# Designing a minibinder for ribosomal protein uL24

The target is archaeal large ribosomal subunit protein uL24: MVTSSQPRKQRKYRYNAPLHIKSKFMTANLSEDLKKKYSKRSARVIVGDVVKIMRGDHAGTEGKVREVDVKREHVTVEGVSVAKADGKEEARPIHPSNLMITKLNLEDEKRVASLERK

The starting minibinder is: SELREARAEYMEYDRHLRNLRRELRDNPYMSSFMRRINRAMIRMLQVFLREIRREIAAILRAMQ

Folding the sequences together gives this model.
């Protein structure tokens, strides 16, 4: 039963549904070896996956996924940044369509089950 | 406080609405499917902001 804050809770439930859908489509192509192993063309990108950048200024660079931002639809990758004039590095956000997963982070058993499901 | 919570909720959704509009305008990699979801979310957030604005107005009137 919803309390005196019912409208706020109802709005939050409605807000979360499209975010959940969007997160499912934060996907990147799998490497050929991974495609063969899991019989899938792509997988949702998560923190800890190792990816190769396929297009853009950093094409060919490989690194571990640092952050996945569903709201902005971007991913950041370790070692993919722009050095600022003051010497600090700023992570360059990359769209998942420009990535290929070369090694999957399999620490989460639910992810493993999802990858092995047909 | 009820007023503080309503204003915080408004700010959260307003910020996301602005981000969605920016992404639709500026992101060349957005798929047609994602574009549709983002437009639907914009419409949903517009409704939410209107509702919250009414709730804030009611709270302020009750404080008089």
């Amino acid at each position: 039963m919803v309390t005196s804050s019912q409208p706020r809770k109802q709005r939050k439930y409605r807000y979360n549904a499209p975010l959940h859908i969007k997160s499912k489509f934060m996907t990147a192509n799998l490497s050929e070896d991974l495609k063969k192993k899991y019989s899938k063309r792509s997988a949702r990108v998560i923190v800890g996956d190792v990816v190769k950048i396929m297009r853009g200024d950093h094409a060919g660079t490989e690194g571990k996924v640092r952050e996945v931002d569903v709201k902005r639809e971007h991913v950041t990758v370790e070692g993919v940044s722009v050095a600022k004039a003051d010497g600090k590095e700023e992570a360059r956000p990359i769209h998942p369509s420009n990535l290929m997963i070369t090694k999957l982070n399999l620490e989460d058993e639910k992810r493993v089950a999802s990858l092995e499901r047909k | 406080s009820e007023l503080r919570e309503a204003r915080a909720e408004y700010m959260e959704y307003d910020r996301h609405l602005r981000n969605l509009r920016r992404e639709l305008r500026d992101n060349p990699y957005m798929s047609s499917f994602m574009r549709r979801i983002n437009r639907a979310m914009i419409r949903m957030l517009q409704v939410f902001l209107r509702e919250i604005r009414r709730e804030i107005a009611a709270i302020l009137r009750a404080m008089q």

Every structure and binding effect described here is a computational prediction, not a measurement.

1. Do H16M and M44L raise, lower or preserve predicted binding relative to the starting design? They lower it. In the binder's first helix, His16 hydrogen-bonds to target Tyr15 and lies against Lys71, whereas methionine only packs on Tyr15. In the second helix, Met44 touches target Arg14 and Tyr15, but the shorter leucine reaches only Arg14. A looser hold on Tyr15 may explain the decline.

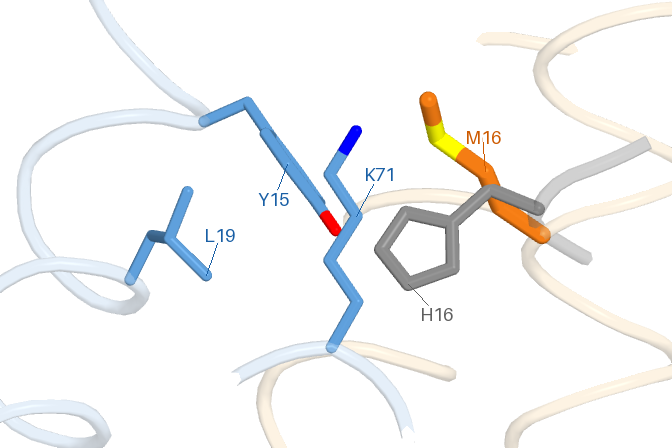
H16M beside target Tyr15, Leu19 and Lys71, with the old side chain gray, the new one orange and target residues blue. Only one of the repeated predictions is pictured each time, with dashes for its possible hydrogen bonds; a bond that most other predictions lack is treated as absent in the text.

2. Are Y13R and N38D likely to harm binding? Yes, they are predicted to. Arginine at first-helix position 13 still packs on target Tyr15. The second helix's Asn38 hydrogen-bonds to target Lys22 and Glu73, while aspartate pairs with the lysine but puts a negative charge near the glutamate. A neutral amide probably suits these mixed charges better. The starting design remains the current lead.

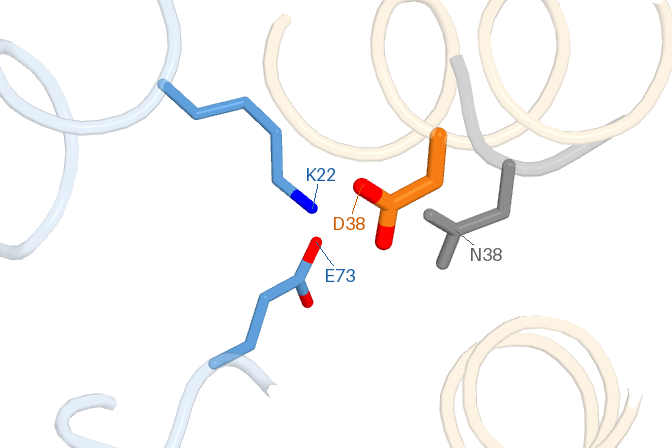
N38D with target Lys22 and Glu73.

3. Do Y29M and M34F leave the binder binding better or worse than the current lead? Much better, by prediction. In the loop between the helices, Tyr29 only grazes the target, while Met29 packs on target His95 and hydrogen-bonds to it through the backbone. On the second helix, Phe34 keeps methionine's contact with target Lys22 and trades Phe25 for Met26 and Glu73. Binder Glu23 gains a salt bridge to target Arg72, Asn27 bonds to that arginine's backbone, and Ser31 bonds to Glu73. The pair seems to seat the loop against the target, and this design becomes the current lead.

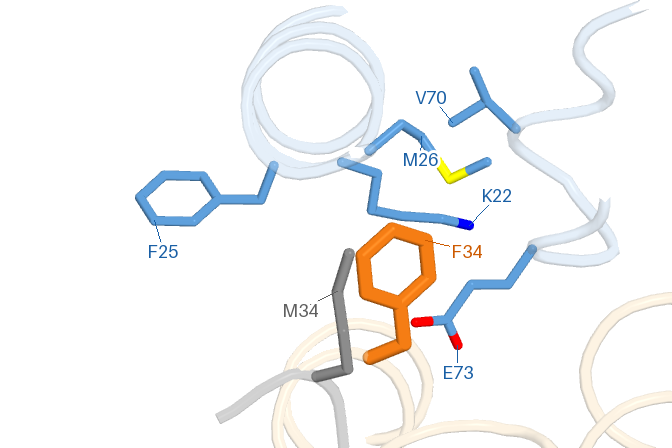
M34F among target Lys22, Phe25, Met26, Val70 and Glu73.

4. Do F48L and E55K improve recognition of the target? No, predicted recognition worsens sharply, and no reliable binding arrangement emerges. In the current lead's second helix, Phe48 lies across target Arg11, Arg14 and Tyr15, and Glu55 pairs with Arg11. Leucine offers less surface and lysine could repel the arginine, so either may be responsible.

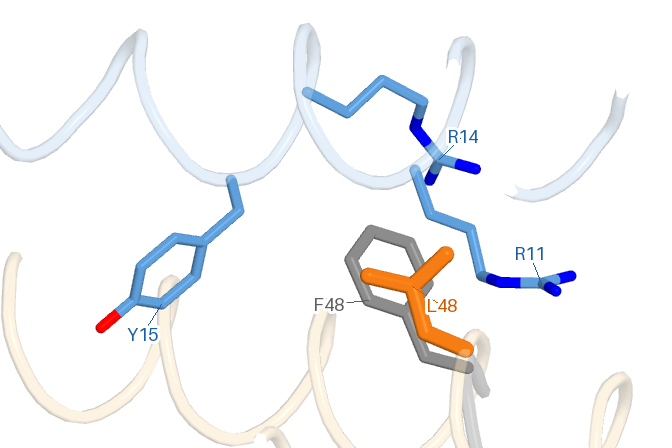
F48L overlaid on the earlier design's pose, with target Arg11, Arg14 and Tyr15.

5. What are N27I and E55Q likely to do to binding? Likely nothing much. In the loop, Ile27 packs on target Arg72 in place of asparagine's hydrogen bond to its backbone. Gln55 hydrogen-bonds to target Arg11 where glutamate made a salt bridge. Both keep their partners, which may explain the tolerance, even though binder Glu9 and Glu23 lose salt bridges to Arg8 and Arg72. Neither substitution is kept.

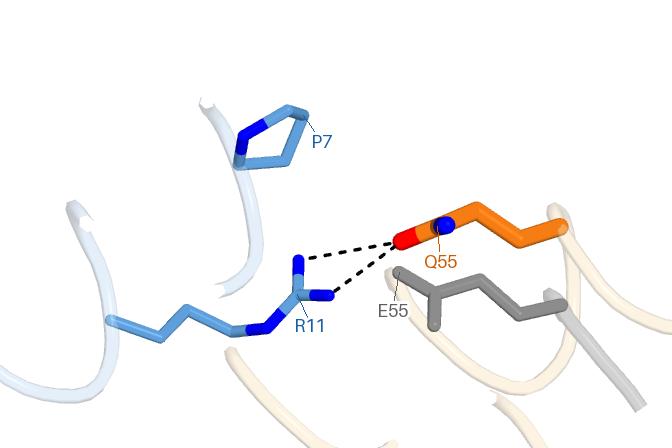
E55Q with target Pro7 and Arg11.

6. Is binding raised, lowered or preserved by E23F and M29D? It is predicted to fall steeply. Phe23, in the first helix, rests on target Glu73 and cannot replace the salt bridge to Arg72. Asp29 finds no stable partner, and binder Asn27 and Ser31 lose their hydrogen bonds to the target. The loop appears to come unseated.

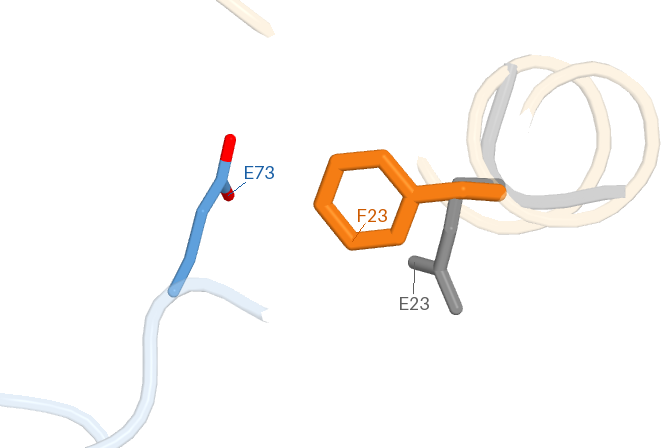
E23F near target Glu73, with the old binder overlaid on the new pose.

7. Are M29D and I37F likely to be harmful to binding? Yes, likely very harmful. Asp29 leaves target His95 for a salt bridge with Arg55. On the second helix, Phe37 adds target Pro18 and Ile21 to isoleucine's contact with Lys22. However, the bonds from binder Glu23 and Asn27 to target Arg72 disappear, as does Ser31's backbone bond to Glu73. The new contacts apparently cannot make up for that network.

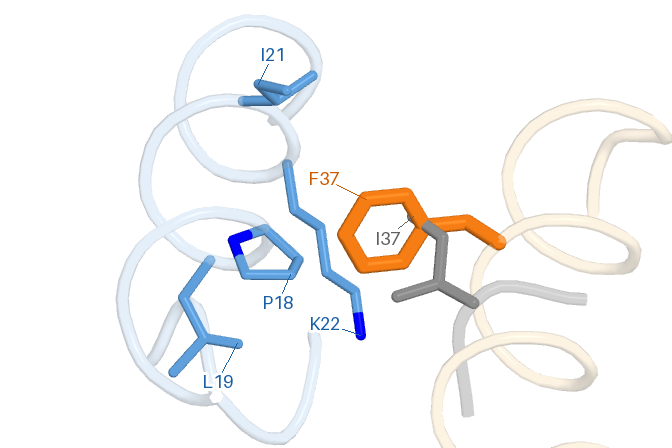
I37F with target Pro18, Leu19, Ile21 and Lys22.

8. With E9M and E23K, is binding better or worse than in the current lead? Far worse, by prediction, and the binder cannot be placed with confidence. In the current lead's first helix, Glu9 pairs with target Arg8 and Arg11, and Glu23 with Arg72. Removing both acids and adding a positive charge plausibly spoils the match to this basic surface.

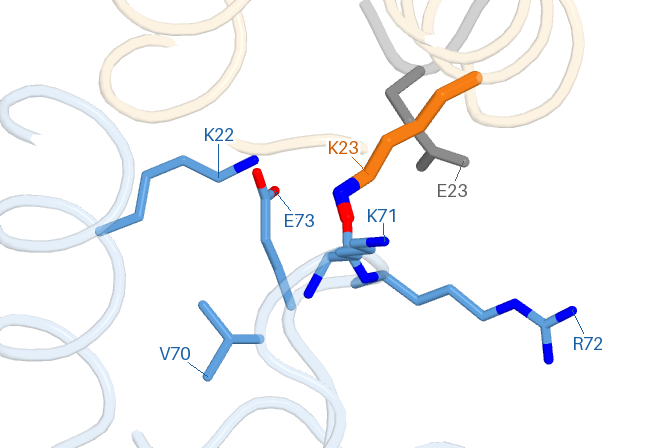
E23K with target Lys22, Val70, Lys71, Arg72 and Glu73.

9. Do E23K and E51G confer improved recognition? No, modelled recognition is much poorer. Lys23 touches target Arg72 and Glu73 and bonds to the arginine's backbone, but the salt bridge is gone and binder Met29 stops packing on His95. Gly51 gives up the second helix's Glu51 salt bridge to target Arg11, and glycine may also destabilize the helix.

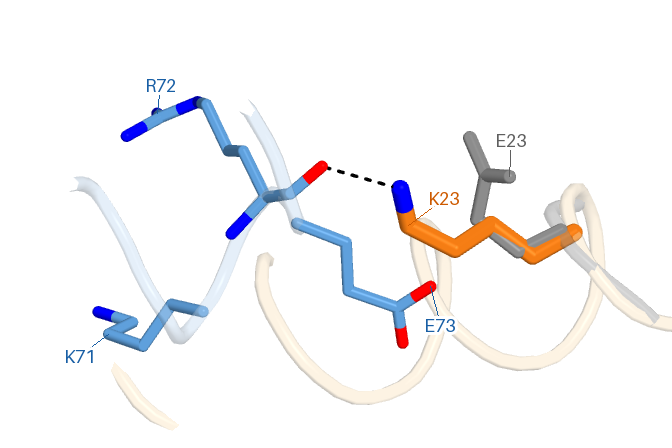
E23K near target Lys71, Arg72 and Glu73, with the old binder overlaid on the new pose.

10. What are M29E and I37Q likely to do to binding? Likely diminish it greatly. Glu29 only brushes target His95, losing methionine's packing and backbone bond. Gln37 still meets target Lys22, but binder Met41 loses touch with Leu19. Both substitutions put polar groups where nonpolar side chains were packed, which probably contributes.

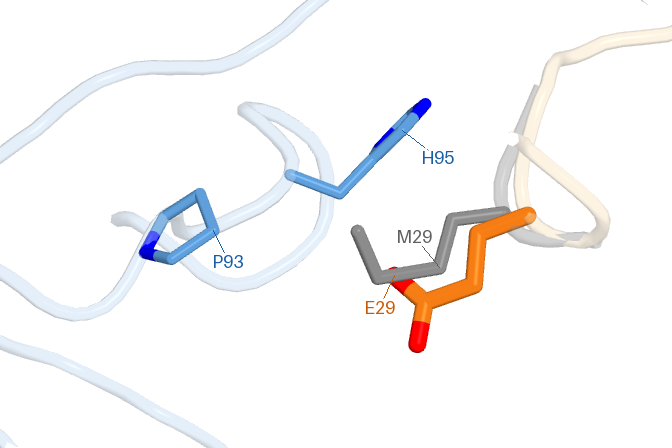
M29E with target Pro93 and His95.

11. Do E23Y and E55D raise, lower or preserve binding? They lower predicted binding substantially. Tyr23 hydrogen-bonds to target Glu73 and the Arg72 backbone, but offers no charge to pair with, and binder Asn27 loses its bond. Asp55 keeps the negative charge yet hardly reaches target Arg11. Since glutamine is tolerated here in design 5, reach may matter more than charge.

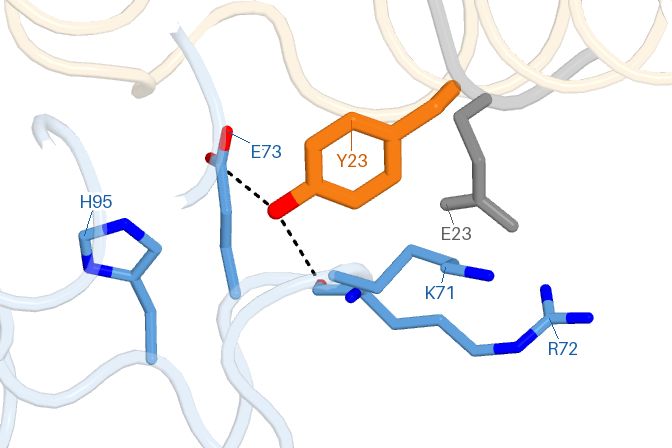
E23Y with target Lys71, Arg72, Glu73 and His95.

12. Are E9R and E23D likely to hurt binding? Yes, likely severely, with no dependable pose found. Arg9 would face target Arg8 and Arg11 with a like charge, and the shorter Asp23 might not reach Arg72. Their separate effects are unknown.

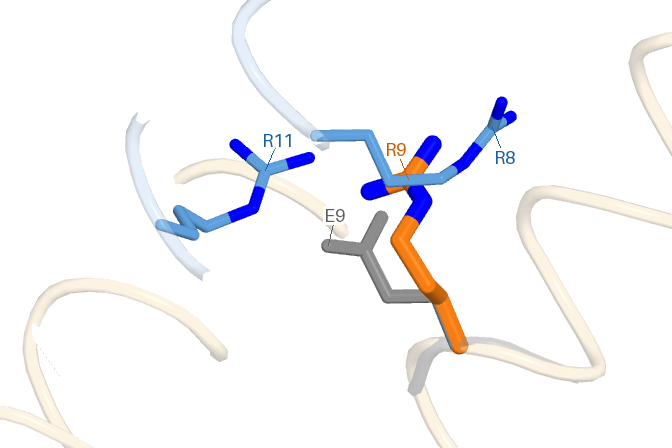
E9R overlaid on the earlier design's pose, with target Arg8 and Arg11.

13. Do E9A and S31D leave binding better or worse than in the current lead? Much worse, in a prediction that gives no trustworthy placement. Alanine cannot make Glu9's salt bridges. In the current lead's loop, Ser31 bonds to target Glu73 through both backbone and side chain, so aspartate would probably bring two acids together.

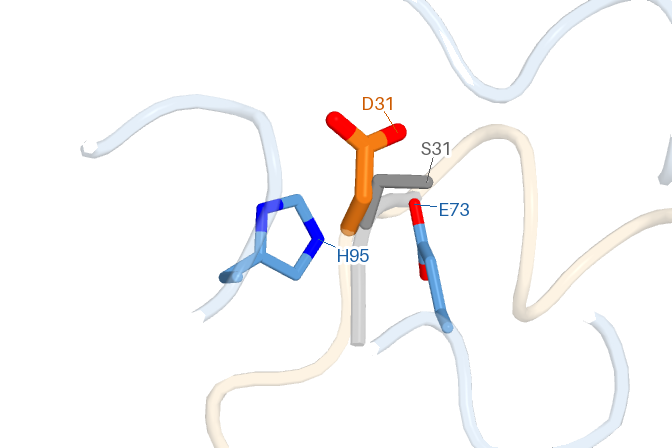
S31D overlaid on the earlier design's pose, with target Glu73 and His95.

14. Do N27L and M29F improve recognition of the target? No, predicted recognition worsens. Leu27 packs on target Arg72 and binder Glu23 loses its salt bridge, much as in design 5. Phe29, however, only skims target Glu73 and His95. Since the starting tyrosine also makes little contact, an aromatic ring may fit here less well than flexible methionine.

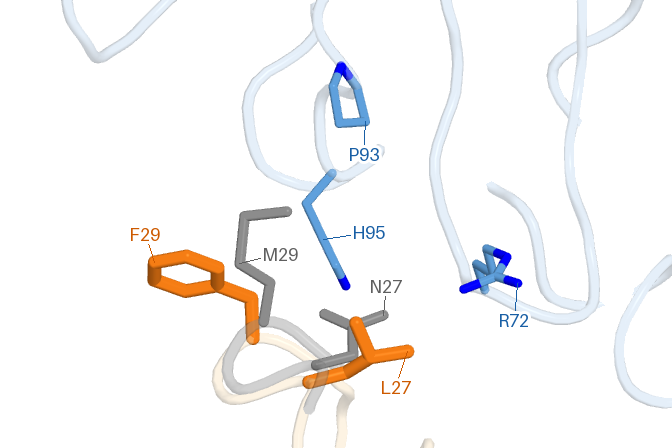
M29F and N27L with target Arg72, Pro93 and His95.

15. What are M29S and E55W likely to do to binding? Likely weaken it drastically, and the binder's position becomes uncertain. Serine is probably too small to reproduce Met29's packing on target His95, while bulky tryptophan cannot form Glu55's salt bridge with Arg11.

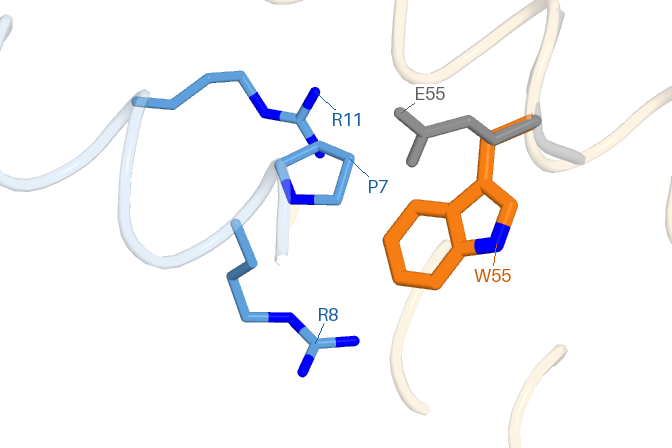
E55W overlaid on the earlier design's pose, with target Pro7, Arg8 and Arg11.

16. Is binding raised, lowered or preserved by A6L and F33K? It is predicted to rise. First-helix position 6 stays peripheral, with leucine grazing target Arg11 where alanine grazed Arg8. On the second helix, Lys33 keeps phenylalanine's contact with target Phe25 but loses Ile21. Binder Phe34 now reaches Val70 and Glu55 touches Pro7, while Glu9 loses its Arg8 salt bridge. These small shifts do not clearly explain the gain. Both substitutions are kept.

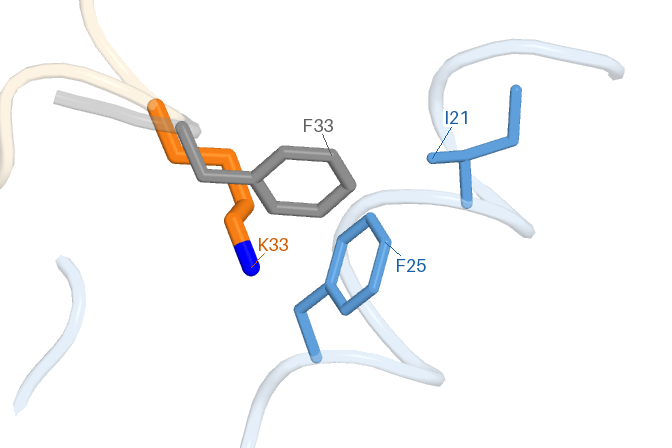
F33K with target Ile21 and Phe25.

Design 16 is the best overall. It carries A6L, Y29M, F33K and M34F, has a confidently modelled interface, and is predicted to bind far better than the starting design.

Its sequence is: SELRELRAEYMEYDRHLRNLRRELRDNPMMSSKFRRINRAMIRMLQVFLREIRREIAAILRAMQ

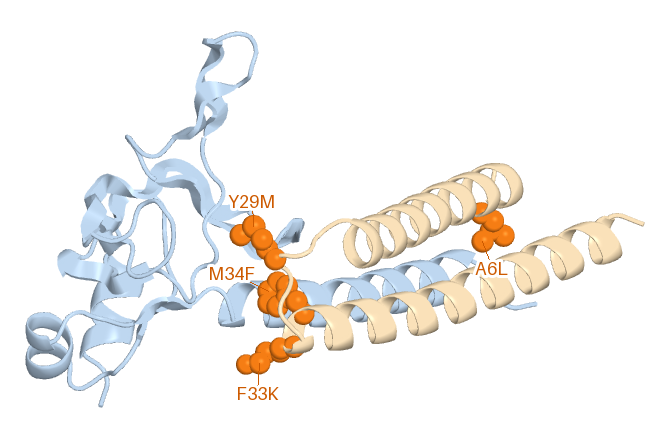
The final complex, with the target pale blue, the binder pale orange and side chains that differ from the start as orange spheres.

The predictions favor a binder that combines acidic side chains, nonpolar packing and a closely seated loop, though paired substitutions leave individual contributions uncertain. Glutamates at binder positions 5, 9, 51 and 55 meet target Arg8, Arg11 and Arg14, with glutamine tolerated at 55. Binder Tyr13, His16, Met41, Met44, Leu45 and Phe48 surround target Tyr15. Ile37 packs on target Lys22 and Phe25, and neutral Asn38 hydrogen-bonds to Lys22.

In and around the loop, the predictions favor flexible, nonpolar Met29 against target Pro93, Ile94 and His95, and aromatic Phe34 against Lys22, Met26, Val70 and Glu73. Binder Glu23 and Ser31 supply polar partners for target Arg72 and Glu73, while position 27 accepts asparagine or isoleucine. They argue against replacing Glu9 or Glu23, putting positive charges opposite the target's arginines, placing aspartate near Glu73, shortening the side chains that reach Arg11 and Tyr15, or using acidic, small or aromatic residues at position 29.